Researcher: What surface does this 76-residue minibinder cover on its target, a putative methylated-DNA-[protein]-cysteine S-methyltransferase from the Terrabacteria group?

Target: MTQSGSTSAPSTSLYQRFYEVVRRIPPGRVATYGQVARVAGYPGYARQVGYALFRLQGQNTDIPWQRVINAQGRISYSPFRLGYDDLQKALLQAEGIHFDAEGQVDLQQFGWDPGEA

Starting binder: EDPMPLIQEMYERYVERHGREPSDDEFFDVLILAPLMPEASDAEVVAAIRKQLPGFEIDDEFIDVMLRFRRAAAAQ

Modeller: A largely helical, aromatic-rich face. Binder helix 1 lies against target Y15, R47, Q48 and Y51, while helix 2 extends over target F54, F80 and R81. All structures and binding outcomes here are computed, not measured.

Researcher: What does M4W, in helix 1, do to affinity?

Modeller: It lowers predicted affinity. Methionine nestles among target L14, Y15, Q48, Y51 and A52. Tryptophan trades A52 for target F18, and contacts shift elsewhere, suggesting the ring is awkward to accommodate.

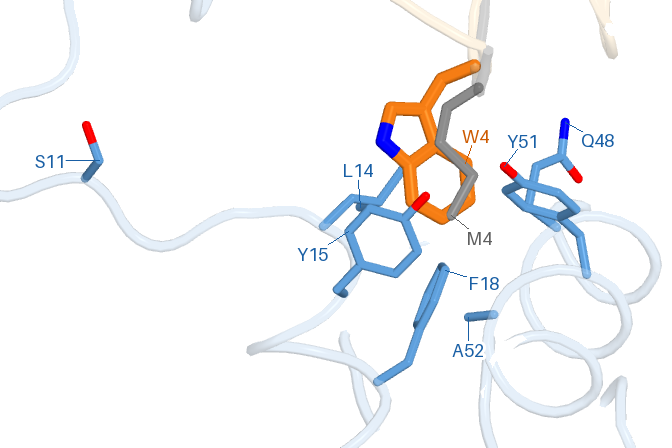
M4W near target L14, Y15, F18, Q48 and Y51, with the old side chain gray, the new one orange and target residues blue. Dashes in these pictures mark polar contacts in a single prediction; the text follows the consensus of the predictions, so the two can differ.

Researcher: True or false: P3A, in helix 1, would outperform the running best.

Modeller: False, they are predicted to tie. Either residue touches target Y51, so the proline ring seems dispensable. The starting design stays.

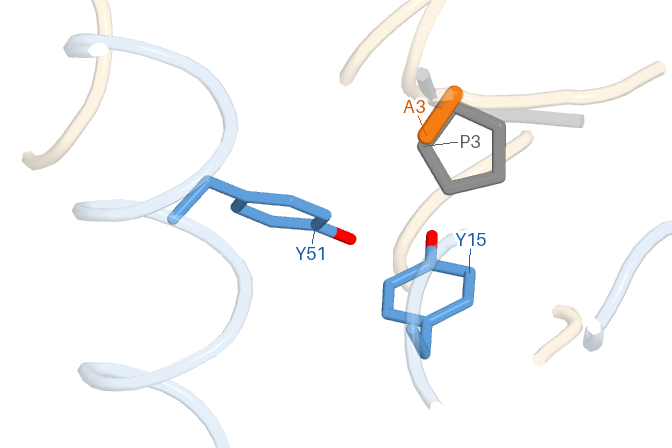
P3A beside target Y15 and Y51.

Researcher: What is the expected outcome of I32R, in helix 2?

Modeller: Probably improved binding in the prediction, making this the running best. Isoleucine only grazes target Y51. Arginine lies against target F54, F80 and R81 and hydrogen-bonds to target S76. The pose shifts, and binder E21 and D24 form salt bridges with target R47. These gains may outweigh having a positive charge close to R81.

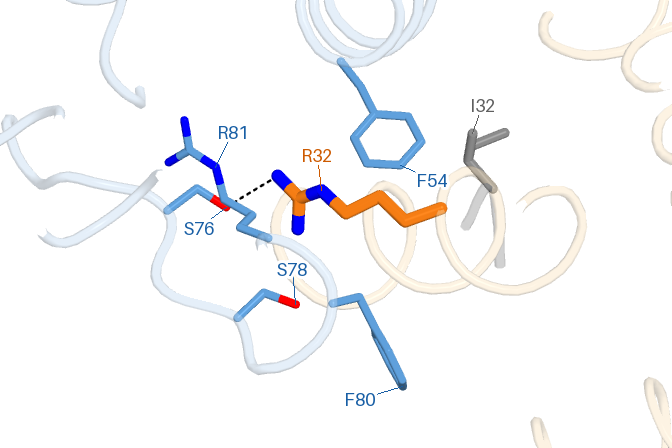
I32R with target F54, S76, F80 and R81, the old binder laid onto the new pose.

Researcher: Any binding penalty from D25G with L36D, both in helix 2?

Modeller: Yes, a large predicted penalty. Glycine gives up a hydrogen bond to target S76, and the new aspartate loses most of leucine's contact with target F54 and F80. Glycine may loosen the helix, and a carboxylate suits aromatic faces poorly, but this variant cannot separate the two effects.

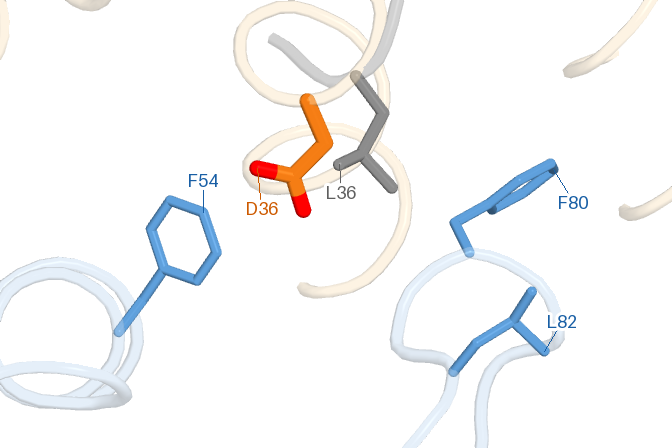
L36D near target F54, F80 and L82.

Researcher: Would E1D, at the binder's N-terminus, strengthen its grip?

Modeller: No, modelled binding stays roughly where it was, and E1 remains. Neither acidic residue makes lasting contact with the target.

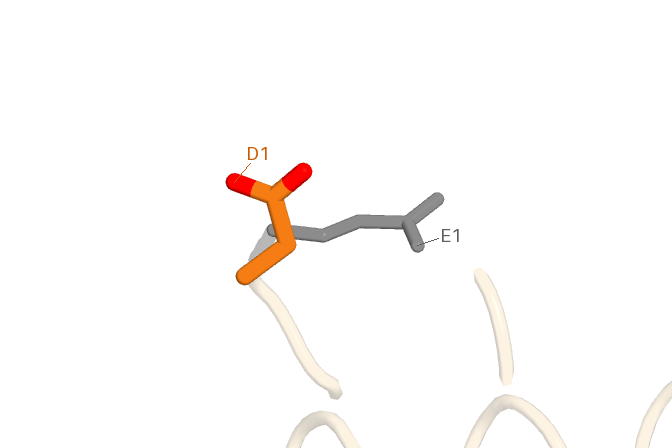
E1D, with no target residue close enough to draw.

Researcher: Say whether F27W with R32F, both in helix 2, raises binding.

Modeller: It doesn't; predicted binding falls sharply. Either ring at binder position 27 meets target R47, but F32 retains only target F54 among arginine's partners. Both salt bridges to R47 and the hydrogen bonds to target S76 disappear. That points toward R32F, though neither edit is isolated.

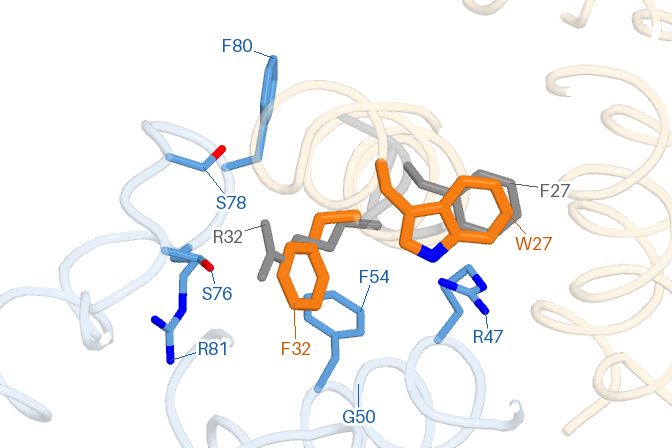
R32F and F27W with target R47, F54, S76, F80 and R81.

Researcher: What does L33E, in helix 2, do to affinity?

Modeller: It greatly lowers computed affinity. Leucine rests on target F80. Glutamate instead meets target F54 and R81 and hydrogen-bonds to target S78, while binder E21, D25 and D29 each lose a polar link. The new contacts apparently cannot repay those losses.

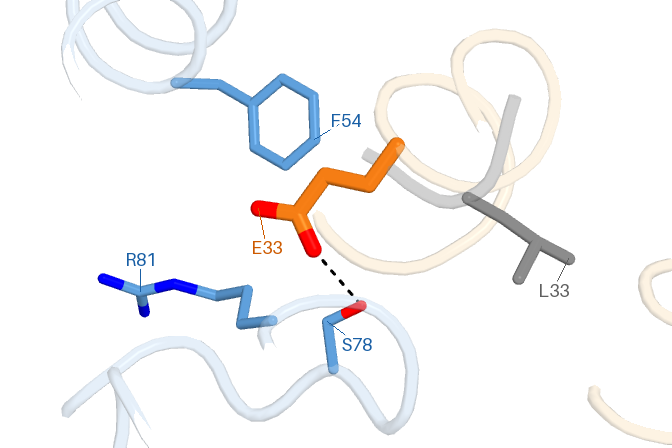
L33E with target F54, S78 and R81, the old binder laid onto the new pose.

Researcher: True or false: Q76I, at the binder's C-terminus, would outperform the running best.

Modeller: False, it is predicted to underperform badly. Glutamine hydrogen-bonds to target Y15 and R55. Isoleucine's side chain cannot, and hardly reaches either, which probably explains the drop.

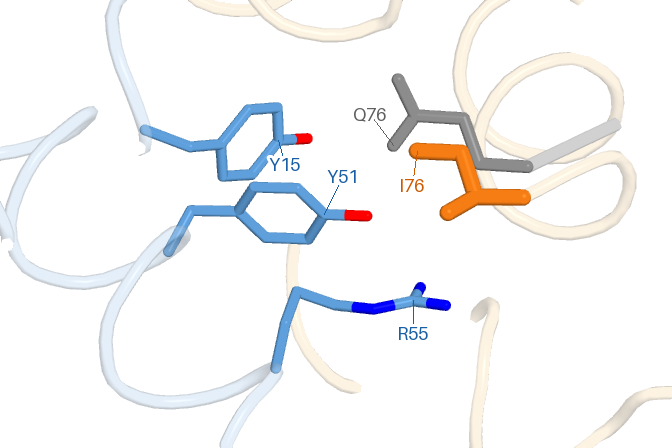
Q76I near target Y15, Y51 and R55.

Researcher: What is the expected outcome of Y11M, in helix 1?

Modeller: Binding is expected to diminish. Both residues lean on target R47, so the contacts don't explain it, although an aromatic ring may suit arginine's flat, charged group better.

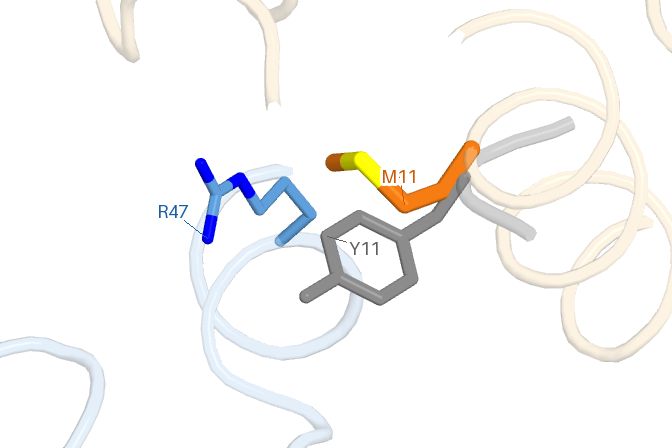
Y11M beside target R47.

Researcher: Any binding penalty from F28Q, in helix 2?

Modeller: None; it's a predicted bonus, and the edit carries forward. Phenylalanine contacts target Y33, R47 and G50. Glutamine stays against G50 and hydrogen-bonds to R47's backbone. Satisfying that backbone group plausibly outweighs the losses, which include binder D25's hydrogen bond to target S76.

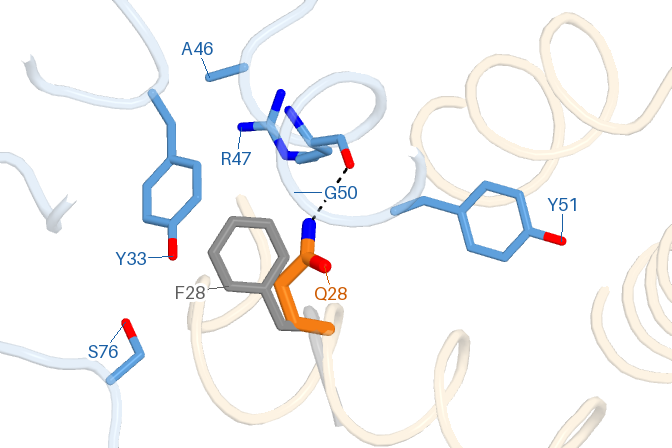
F28Q among target Y33, R47, G50 and Y51.

Researcher: Would D25S, in helix 2, strengthen the grip?

Modeller: No, it weakens the modelled grip. Aspartate now only brushes target S76, and serine has no stable partner, so contacts explain little. The negative charge may help near this arginine-bearing surface.

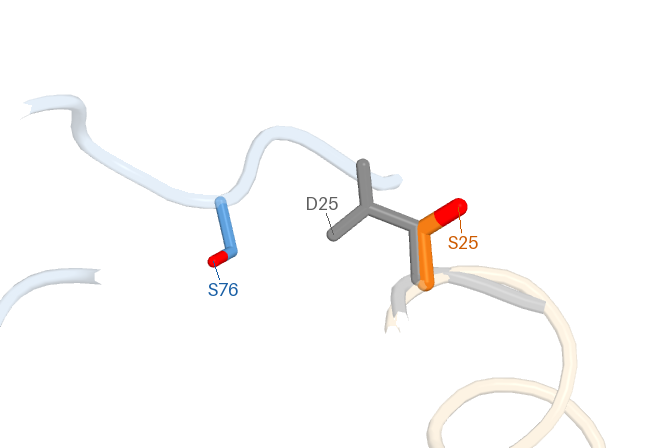
D25S near target S76.

Researcher: Say whether P3V in helix 1, with P35A in helix 2, raises binding.

Modeller: It does in the prediction, and both edits join the running best. Valine settles against target Y15, which proline only skims. Binder position 35 moves from target F54 to Y51, and binder D25 regains its hydrogen bond to target S76. Better fit or more regular helices could be responsible; neither edit can take sole credit.

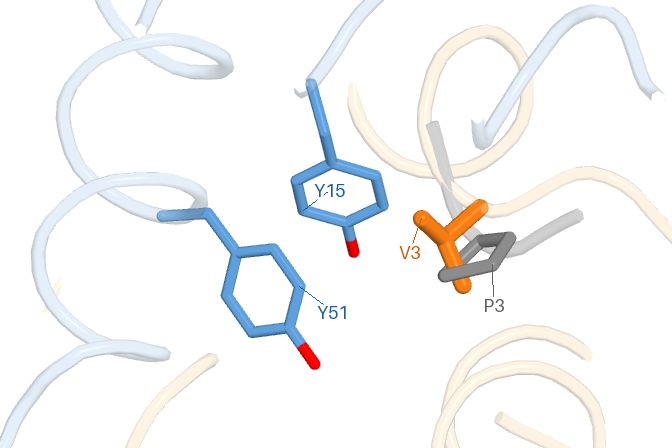
P3V beside target Y15 and Y51.

Researcher: What does F69V, in helix 4, do to affinity?

Modeller: It lowers predicted affinity. Phenylalanine reaches target Y51, whereas valine seems too short to hold any contact.

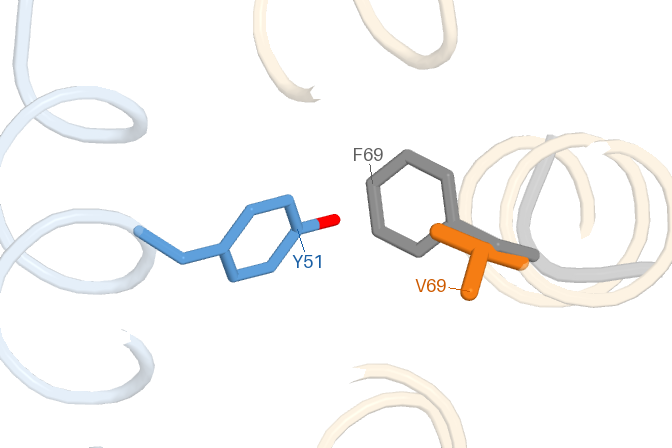
F69V near target Y51.

Researcher: True or false: V3L, in helix 1, would outperform the running best.

Modeller: False, it is predicted to fall far short. Both residues touch target Y15, so the contacts leave this unexplained. Leucine may be too long for a site that accommodates proline, alanine and valine.

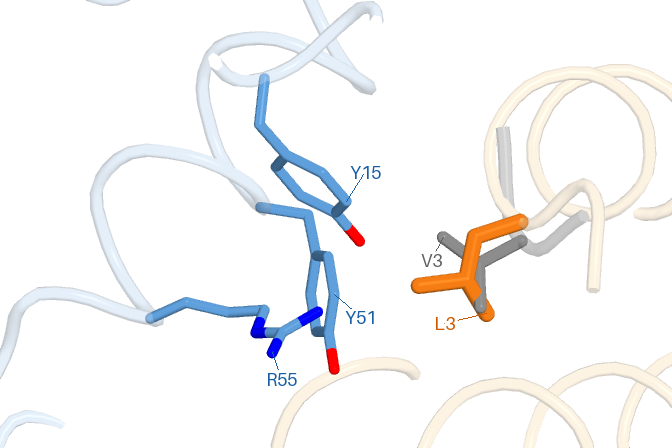
V3L with target Y15, Y51 and R55.

Researcher: What is the expected outcome of M4I, in helix 1?

Modeller: Probably diminished binding, by the prediction. Methionine now contacts target L14, Y15, F18 and Q48, with a backbone hydrogen bond to Q48. Isoleucine picks up target Y45 but loses F18 and that bond. Since tryptophan also falls short, a flexible, unbranched chain may fit best.

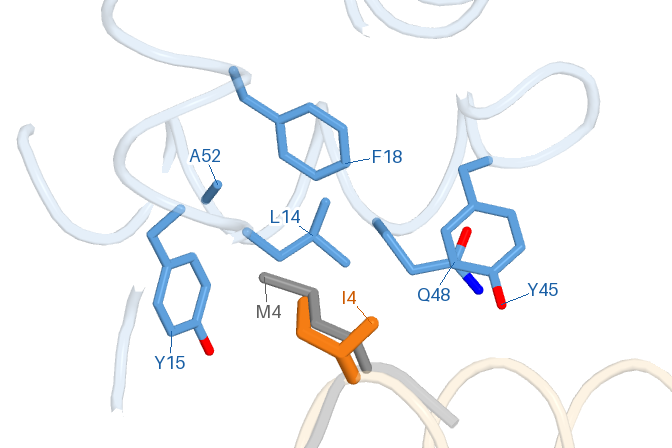
M4I among target L14, Y15, F18, Y45 and Q48.

Researcher: Any binding penalty from Q8I, in helix 1?

Modeller: Yes, a large predicted one. Glutamine lies against target Y45 and hydrogen-bonds to target Q48. The variant cannot be placed reliably on the target, so its contacts are unknown, though losing that hydrogen bond is a plausible cause.

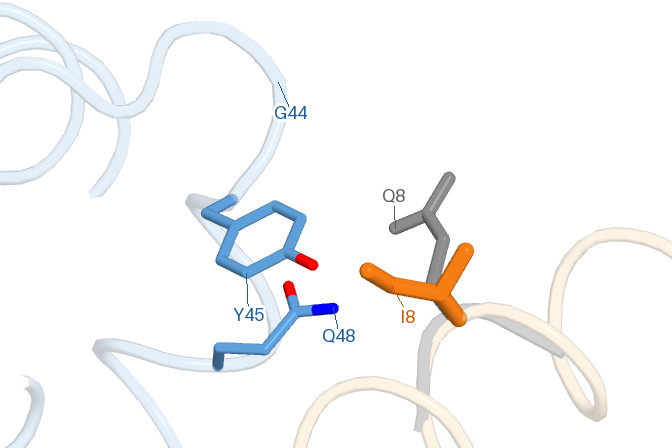
Q8I with target G44, Y45 and Q48, the variant laid onto the earlier design's pose.

Researcher: Which design is best overall?

Modeller: The one carrying P3V, F28Q, I32R and P35A. It is predicted to bind far better than the start, with a confidently modelled interface.

Its sequence: EDVMPLIQEMYERYVERHGREPSDDEFQDVLRLAALMPEASDAEVVAAIRKQLPGFEIDDEFIDVMLRFRRAAAAQ

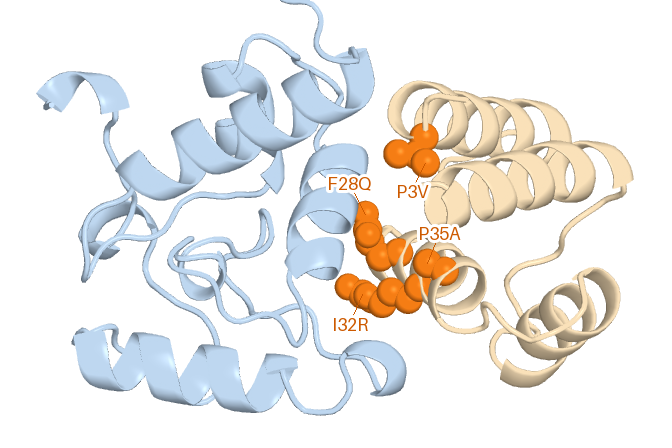
The final complex, with the target pale blue, the binder pale orange and side chains that differ from the start as orange spheres.

Researcher: What does this target want from a binder?

Modeller: The predictions favor nonpolar cover for its aromatic rings, interspersed with well-placed polar groups. In binder helix 1, that means compact V3 against target Y15, flexible M4 reaching target F18, Q8 hydrogen-bonding to target Q48, and aromatic Y11 beside target R47.

In and just before helix 2, they favor acidic E21 and D24 for target R47's charge, Q28 for its backbone, and D25 near target S76. The target's F54 and F80 patch suits the binder's long R32 and hydrophobic L33 and L36. Farther along, binder F69 offers target Y51 a ring, and binder Q76 hydrogen-bonds to target Y15 and R55.

They disfavor acids replacing those leucines, isoleucine replacing the binder's Q8 or Q76, leucine at binder position 3, a bulky or branched residue at 4, and a short one at 69.